# Fitting a minibinder to a strand and helix of a UspA domain

The binder covers a surface of a UspA domain-containing protein from Pseudomonadota, made up of a β-strand near the C-terminus, a neighbouring helix and the first residues of the chain. The binder's second strand pairs with the target's strand, and its first helix lies across a largely hydrophobic patch alongside.

Target sequence: MYRRILVPTDGSPLSEAAVDAAIDFAQVRGSEIVALGVAVPEPSFQSLEGAMAYDPGLQVDVLLDHAQKHVDAIAARAQKAGLPCTPVTYSALDAAEAIVETARQHHCDLIIMGSHGRRGLSRLLAGSVTQAVLAHAPAPVMVLRPAAHEEGS

Starting binder: SLDKIILRVPFYSKKLNFWIIYATRANEFDIDKALEFVRFYVEDDPEQFEAIKSFLEKIKEYLKKKKQ

Predicted complex (target, then binder):
């Protein structure tokens, strides 16, 4: 039933766990994988002068290169597992919109993702990107959450 | 309206050692797809699987009545 699975990744441990889960499931189902890396620029400045010196084009190029390496590694893992994989990279200010649109364009019928991304925020709440994907996804969404009590309280 | 409702099915997968939320729009809910997914991740926990199955069957009946 699940023919094409979208797996967004930002290289975080939780996103890598989502990739592992997706490959395991796809091997049993014979599913195709779409690995999506979204480059989201994060301005880091404390003043107007810092904001004016910010070069988002250079940051995007670096982030896209990192995203490409992540999705290529996933494609290699999927290929070793005998699964077709389409690596996709995309730069966006709204990662959730990129995820939802990629799911539509590639006709994905499942999205597998972590509850939060590289920010590593709440251990009890989904991150803002995940919440927005849950609200707008055109297909079922699997969200992996870490076991909060086991992560160093 | 059913097109605004997101069904969220939380469960623990011993296989993955993670909590999982399976989420789907109520108007697109397909119990067979949902159970296929859940079974894969909790097949080693039949008590939890049966509890989830019973819950999803109640949701299916509820949604069937809402469609009239």
């Amino acid at each position: 039933m699940y023919r094409r699975i979208l797996v967004p990744t930002d290289g975080s441990p939780l996103s890598e766990a989502a990739v592992d889960a997706a490959i395991d499931f796809a091997q049993v189902r014979g599913s195709e994988i779409v690995a999506l890396g979204v480059a989201v620029p994060e301005p880091s400045f404390q003043s107007l002068e810092g904001a004016m010196a910010y070069d988002p084009g250079l940051q995007v190029d670096v982030l896209l290169d990192h995203a490409q390496k992540h999705v290529d590694a996933i494609a290699a893992r999927a290929q070793k597992a005998g699964l077709p994989c389409t690596p996709v990279t995309y730069s966006a200010l709204d990662a959730a919109e990129a995820i939802v649109e990629t799911a539509r364009q590639h006709h994905c019928d499942l999205i597998i993702m972590g509850s939060h991304g590289r920010r590593g925020l709440s251990r009890l709440l989904a991150g803002s990107v995940t919440q927005a994907v849950l609200a707008h996804a055109p297909a079922p969404v699997m969200v992996l959450r870490p076991a909060a009590h086991e992560e160093g309280s | 309206s059913l097109d605004k409702i997101i069904l969220r099915v939380p469960f623990y997968s011993k296989k993955l050692n993670f909590w999982i939320i399976y989420a789907t729009r109520a108007n697109e809910f397909d119990i067979d797809k949902a159970l296929e997914f859940v079974r894969f991740y909790v097949e080693d926990d039949p008590e939890q699987f049966e509890a989830i199955k019973s819950f999803l069957e109640k949701i299916k009946e509820y949604l069937k009545k809402k469609k009239q």

Every structure and binding effect described here is a computational prediction, not a measurement. Mutations are always in the binder, and each variant is built on and compared with the baseline, the best design so far.

## The paired strand and the start of the helix

What impact does Y22->F have on predicted binding strength?

Prediction: essentially none. Binder Y22, in the paired strand, rests against target P140 and hydrogen-bonds to target Y2. Phenylalanine keeps the ring contact and gives up the hydrogen bond, which suggests the hydroxyl is dispensable. The baseline keeps tyrosine.

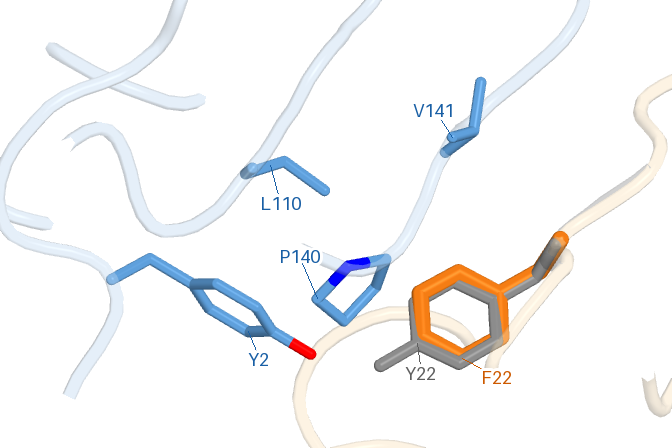
Y22->F near target Y2 and P140, with the old side chain in gray, the new one in orange and target residues in blue. Here and below, any dashes link polar atoms that lie close in one sampled model; the text counts only contacts that most of the models share.

If R25->N were adopted, would it be worth keeping?

Prediction: not especially; binding barely changes. Further along the strand, binder R25 hydrogen-bonds to the backbone of target A135 and A137 and leans on H136. Asparagine makes no lasting contact, while binder R8 gains a hydrogen bond to target Q131. Either that compensates or the original contacts add little. R25 stays.

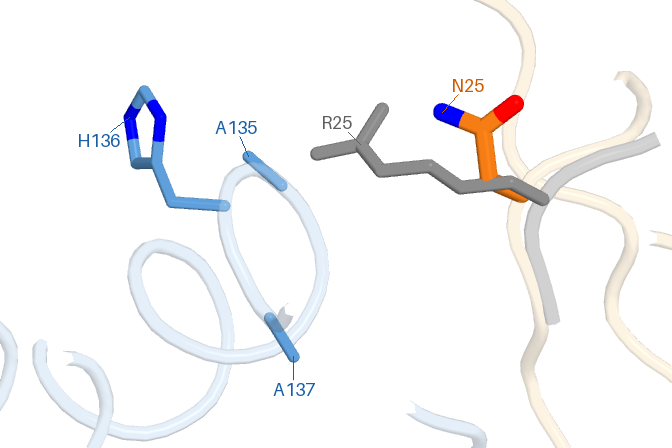
R25->N beside target A135, H136 and A137.

What is the call on D32->N: keep, cut or indifferent?

Prediction: indifferent; binding is flat. Binder D32, in the helix, only grazes target M1, and asparagine has no consistent contact. A charge so peripheral probably matters little, and the baseline stands.

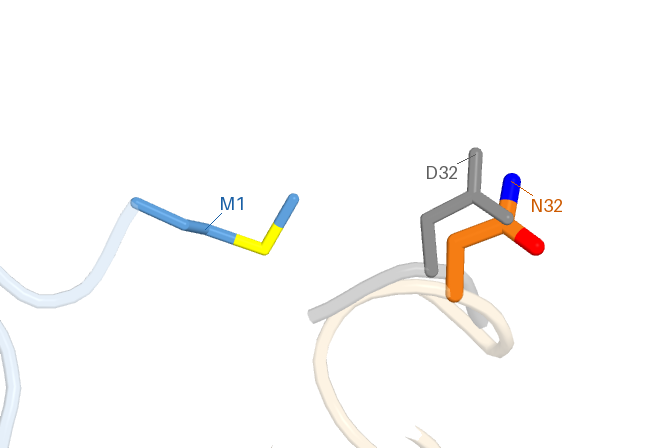
D32->N near target M1.

Could I21->N give the binder a tighter predicted hold?

Prediction: no, a looser hold. Binder I21 pairs its backbone with target V143 and lays its side chain against R145. Asparagine preserves the pairing but loses the side-chain contact. It is also polar and less suited to a β-strand, which may explain the cost. I21 stays.

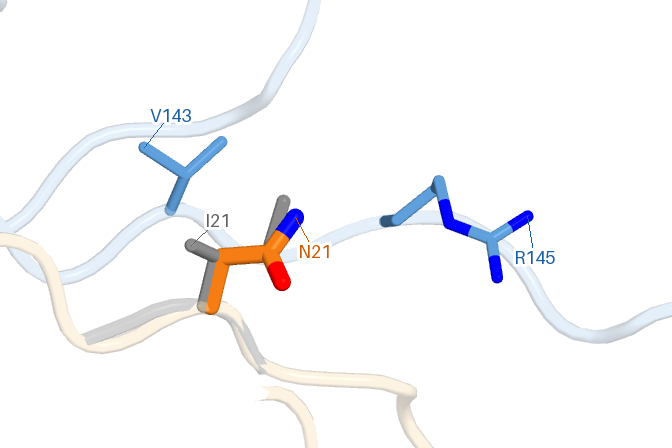
I21->N with target V143 and R145.

## The helix face and a nearby loop

Does predicted binding survive Y41->F intact?

Prediction: yes, and it improves. Binder Y41 sits in the helix against target F25 and M142, its hydroxyl bonded to the backbone of target A21. Phenylalanine keeps the nonpolar contacts without that bond. Burying a hydroxyl in this greasy spot may cost more than the bond repays. Y41->F enters the baseline.

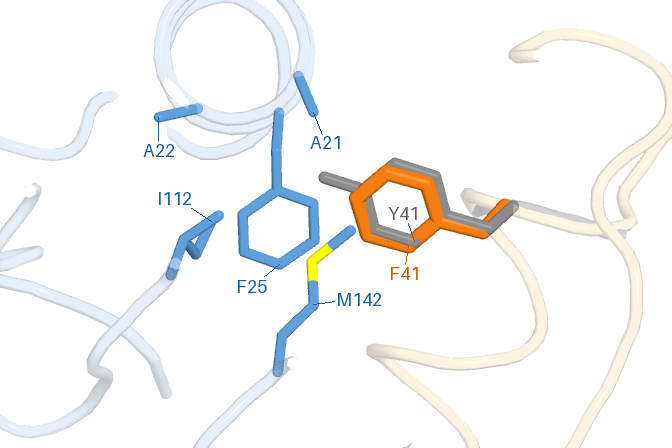
Y41->F among target A21, F25 and M142.

Should E28->K be a priority when choosing binders to make?

Prediction: no particular reason; binding is unchanged. Glutamate and lysine at this binder loop position both just skim target P138, so the reversed charge seems to have little to act on. E28 stays.

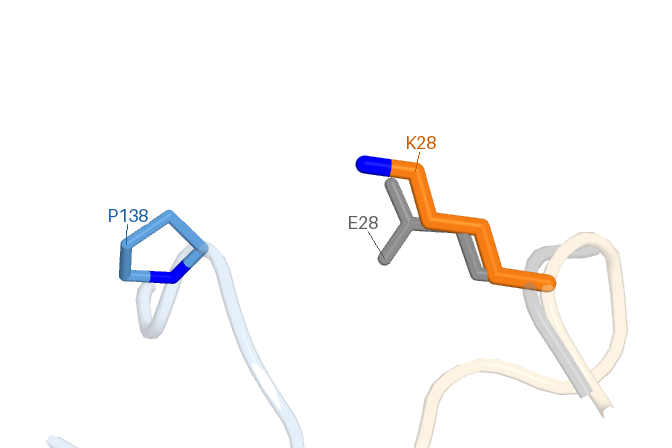
E28->K near target P138.

How does F40->H affect predicted binding strength?

Prediction: it is about the same. Binder F40, in the helix, covers target D24, F25 and V28. Histidine covers them too and hydrogen-bonds to D24. Other contacts appear, including a salt bridge from binder K15 to target D24, without a net gain. A polar ring apparently serves here, but the baseline keeps F40.

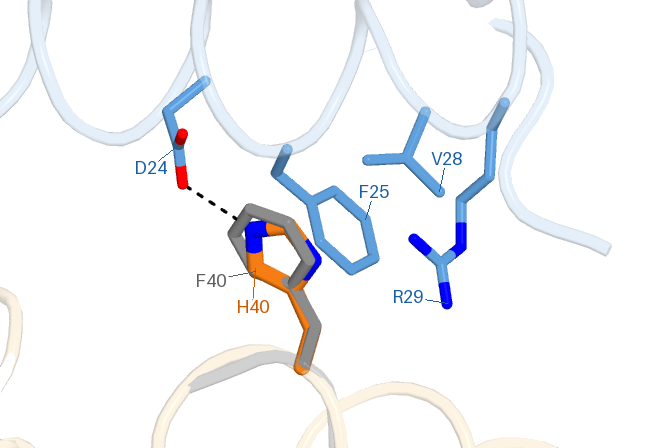
F40->H against target D24, F25 and V28.

## The strand's entrance and the middle of the interface

Would F18->Y + W19->P be worth adopting?

Prediction: yes, binding improves. Early in the binder's strand, F18 touches target L14, A17, L144 and P146. Tyrosine keeps the first three, trades P146 for A147 and hydrogen-bonds to target E150. Binder W19 offers a backbone hydrogen bond to target R145, which proline retains while nestling against R145, P146 and A147.

The closer fit along the target's tail may help, though neither mutation can be credited separately. Both join the baseline.

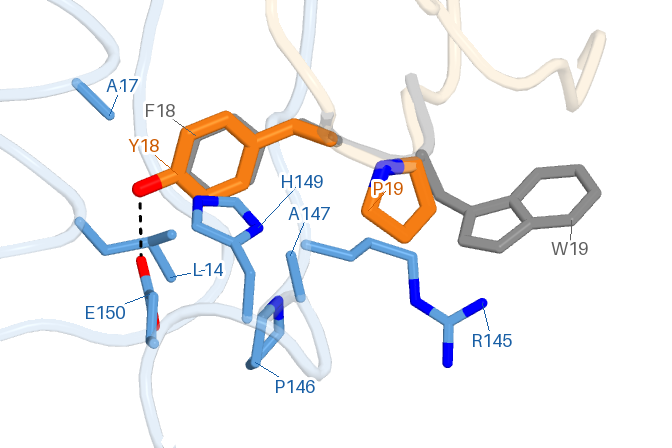
F18->Y + W19->P with target L14, A17, R145, P146, A147 and E150.

Keep, cut or indifferent on Y22->E + F41->Y?

Prediction: cut; binding worsens sharply. Glutamate at binder position 22 loses the contact with target P140 and the hydrogen bond to Y2, only brushing Y2 and V141. Tyrosine at binder position 41 restores the bond to target A21's backbone, but was already the less favored residue there. Replacing a ring with a charge beside target P140 plausibly adds to the damage, although the shares cannot be separated. Neither is kept.

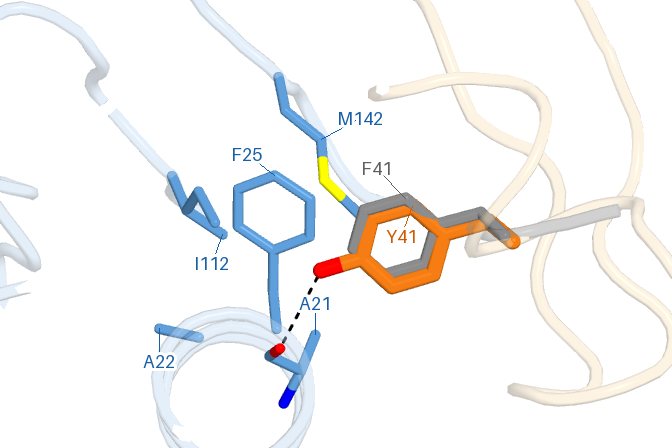
The F41->Y mutation of this pair, among target A21, F25 and M142.

Might F37->L tighten the modelled hold on the target?

Prediction: yes, a tighter hold. Binder F37 points from the helix into a patch formed by target Y2, F25, L110 and M142. Leucine reaches the same residues, and binder F41 now also meets target A21. The smaller side chain may let the helix settle more comfortably. F37->L is carried forward.

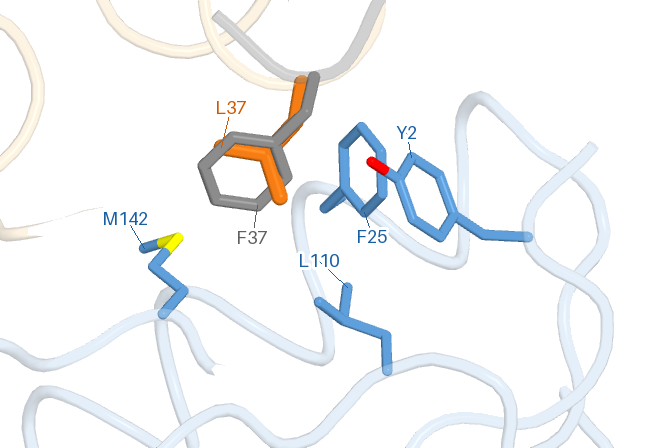
F37->L among target Y2, F25, L110 and M142.

## The helix beside the target's N-terminus

Does predicted binding come through A34->M intact?

Prediction: yes, with little change. Binder A34 has only a glancing contact with target Y2, and the longer methionine gets no more. Added bulk seems to find nothing to fill, so A34 remains.

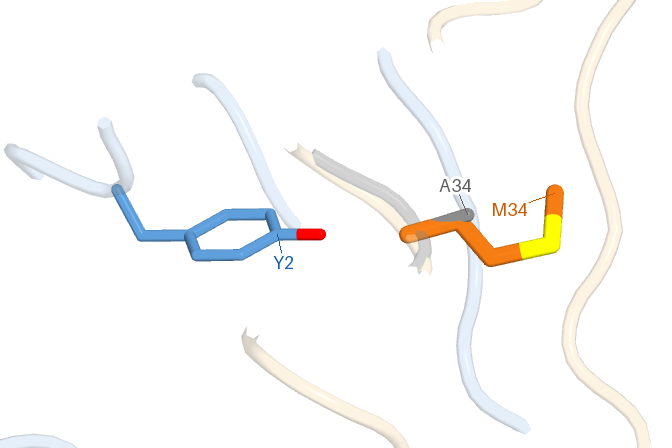
A34->M near target Y2.

Does D32->A + E36->D deserve priority?

Prediction: not particularly; binding is unchanged. Binder position 32 makes no lasting contact before or after. Binder E36 touches target Y2 and forms a salt bridge with R29, and the shorter aspartate keeps the bridge but leaves Y2. Nearby, binder K33 gains a salt bridge to target D109, while binder L37 loses target F25. These shifts may offset each other, and the baseline holds.

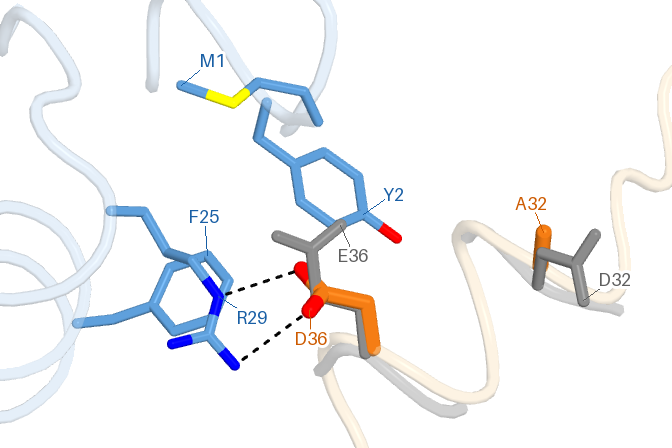
D32->A + E36->D with target M1, Y2, F25 and R29.

## Along the target's C-terminal stretch

What does I21->V do to predicted binding strength?

Prediction: it is largely unaffected. Valine keeps the backbone pairing with target V143 and, like asparagine earlier, loses the side-chain contact with R145. That lost contact alone therefore cannot explain asparagine's penalty. More likely, this position needs the nonpolar, β-branched character that valine and isoleucine share. I21 stays.

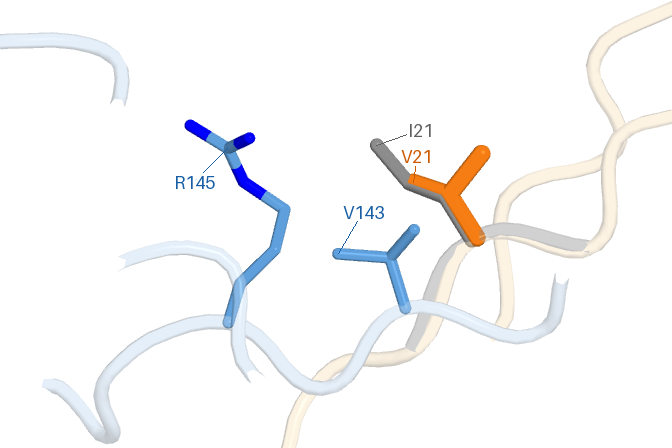
I21->V with target V143 and R145.

If P19->I + F40->L were adopted, would they be worth keeping?

Prediction: no, binding declines. Isoleucine at binder position 19 retains the backbone bond to target R145 and touches A147 in place of P146, while binder I21 slips off R145. Leucine at binder position 40 still meets target F25 and V28 but no longer reaches D24. Either mutation could be responsible, and both are dropped.

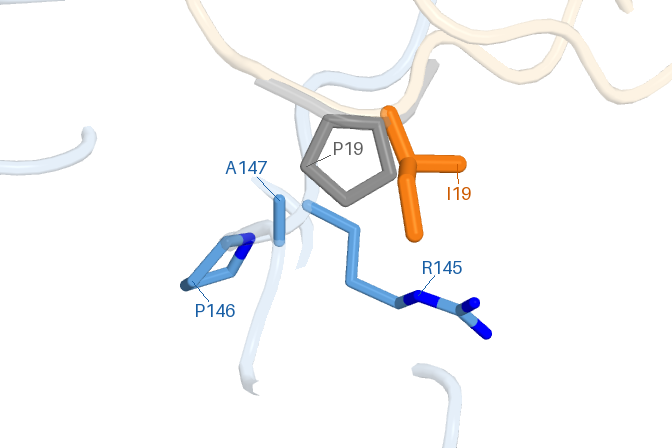
The P19->I mutation of this pair, beside target R145, P146 and A147.

What is the verdict on P19->Q: keep, cut or indifferent?

Prediction: indifferent; binding stays level. Glutamine maintains both the backbone bond and the side-chain contact with target R145. It lets go of target P146, which binder Y18 picks up. Proline thus looks replaceable, though it remains in the baseline.

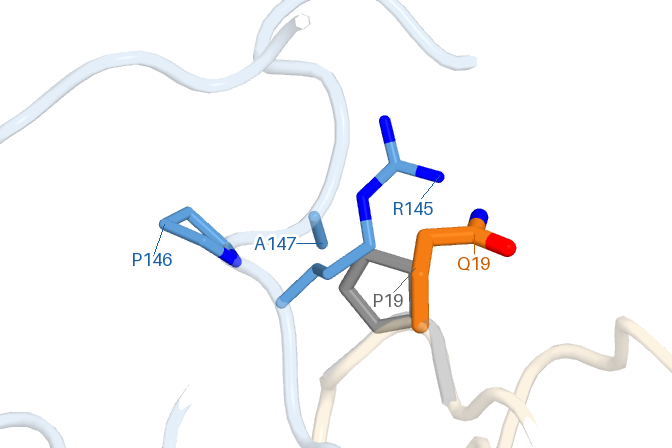
P19->Q beside target R145, P146 and A147.

Could P19->M + T24->L strengthen the predicted hold?

Prediction: no, a far looser hold. In the baseline, binder P19 lies against target R145 and P146, and binder T24 against target P140. The variant cannot be placed reliably on the target, so there are no new contacts to explain the drop. Losing a small, strand-favoring threonine is one possible cause, but it is not tested alone. The baseline is unchanged.

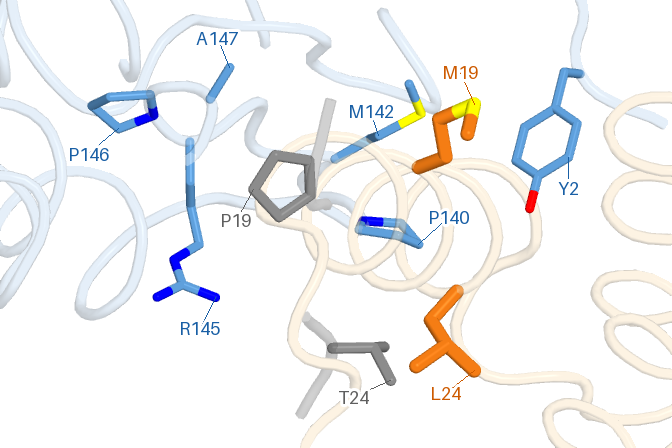
P19->M + T24->L laid onto the baseline's pose, near target P140, R145 and P146.

Does modelled binding survive P19->E?

Prediction: yes, at much the same strength. Glutamate keeps the backbone bond to target R145, adds a salt bridge to it, touches A147 and hydrogen-bonds to the backbone of A148. The extra polar contacts bring no clear benefit, perhaps because water competes for them. P19 stays.

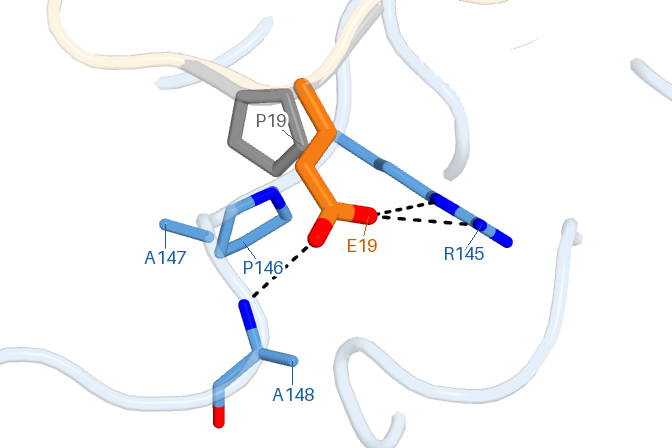
P19->E with target R145, A147 and A148.

Should L16->I + Y18->F be prioritized?

Prediction: no particular reason; binding is about the same. In a binder loop, L16 touches target A21, whereas isoleucine touches target L144. Phenylalanine at binder position 18 keeps target L14, A17 and L144 but loses A147. Unless the mutations cancel out, the ring seems to matter more than its hydroxyl. Neither is adopted.

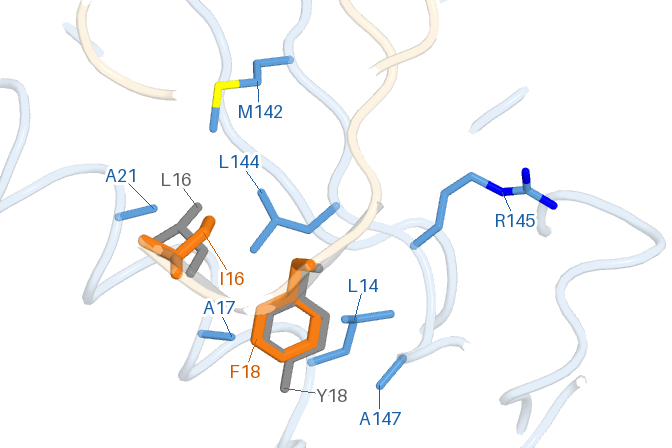
L16->I + Y18->F among target L14, A17, A21, L144 and A147.

## The whole interface

The best design carries F18->Y + W19->P + F37->L + Y41->F. It is predicted to bind far better than the starting binder, with a confidently modelled interface.

Final binder: SLDKIILRVPFYSKKLNYPIIYATRANEFDIDKALELVRFFVEDDPEQFEAIKSFLEKIKEYLKKKKQ

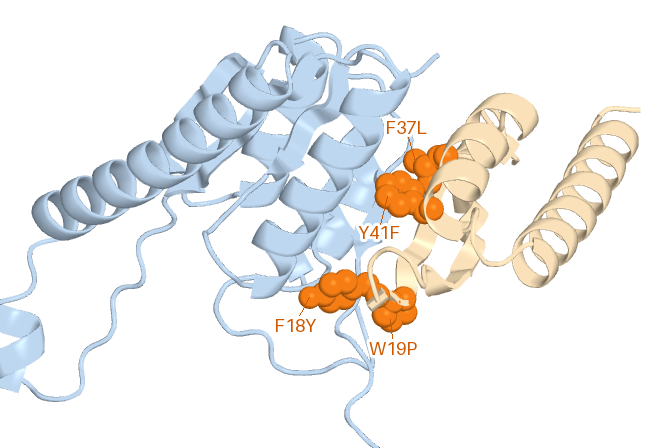
The final complex, with the target in pale blue, the binder in pale orange and side chains that differ from the start as orange spheres.

The predictions favor a binder strand whose positions 19, 21 and 23 pair through the backbone with target R145, V143 and V141. Along that strand, they favor an aromatic ring at 18 against target L14, A17 and L144, isoleucine or valine at 21, and tyrosine or phenylalanine at 22 against target P140. Binder position 19 accepts proline, glutamine or glutamate.

On the binder's helix, they favor nonpolar side chains over target F25 and M142, with leucine preferred to phenylalanine at 37 and phenylalanine to tyrosine at 41. Phenylalanine or histidine suits position 40, and either acidic residue at 36 can pair with target R29. The changes tried at binder positions 25, 28, 32 and 34 make little predicted difference.

The predictions argue against asparagine at binder position 21 and a hydroxyl on the ring at 41. They also advise caution with glutamate at 22, leucine at 24 or 40, and isoleucine or methionine at 19, although each of these appears only within an unfavorable pair.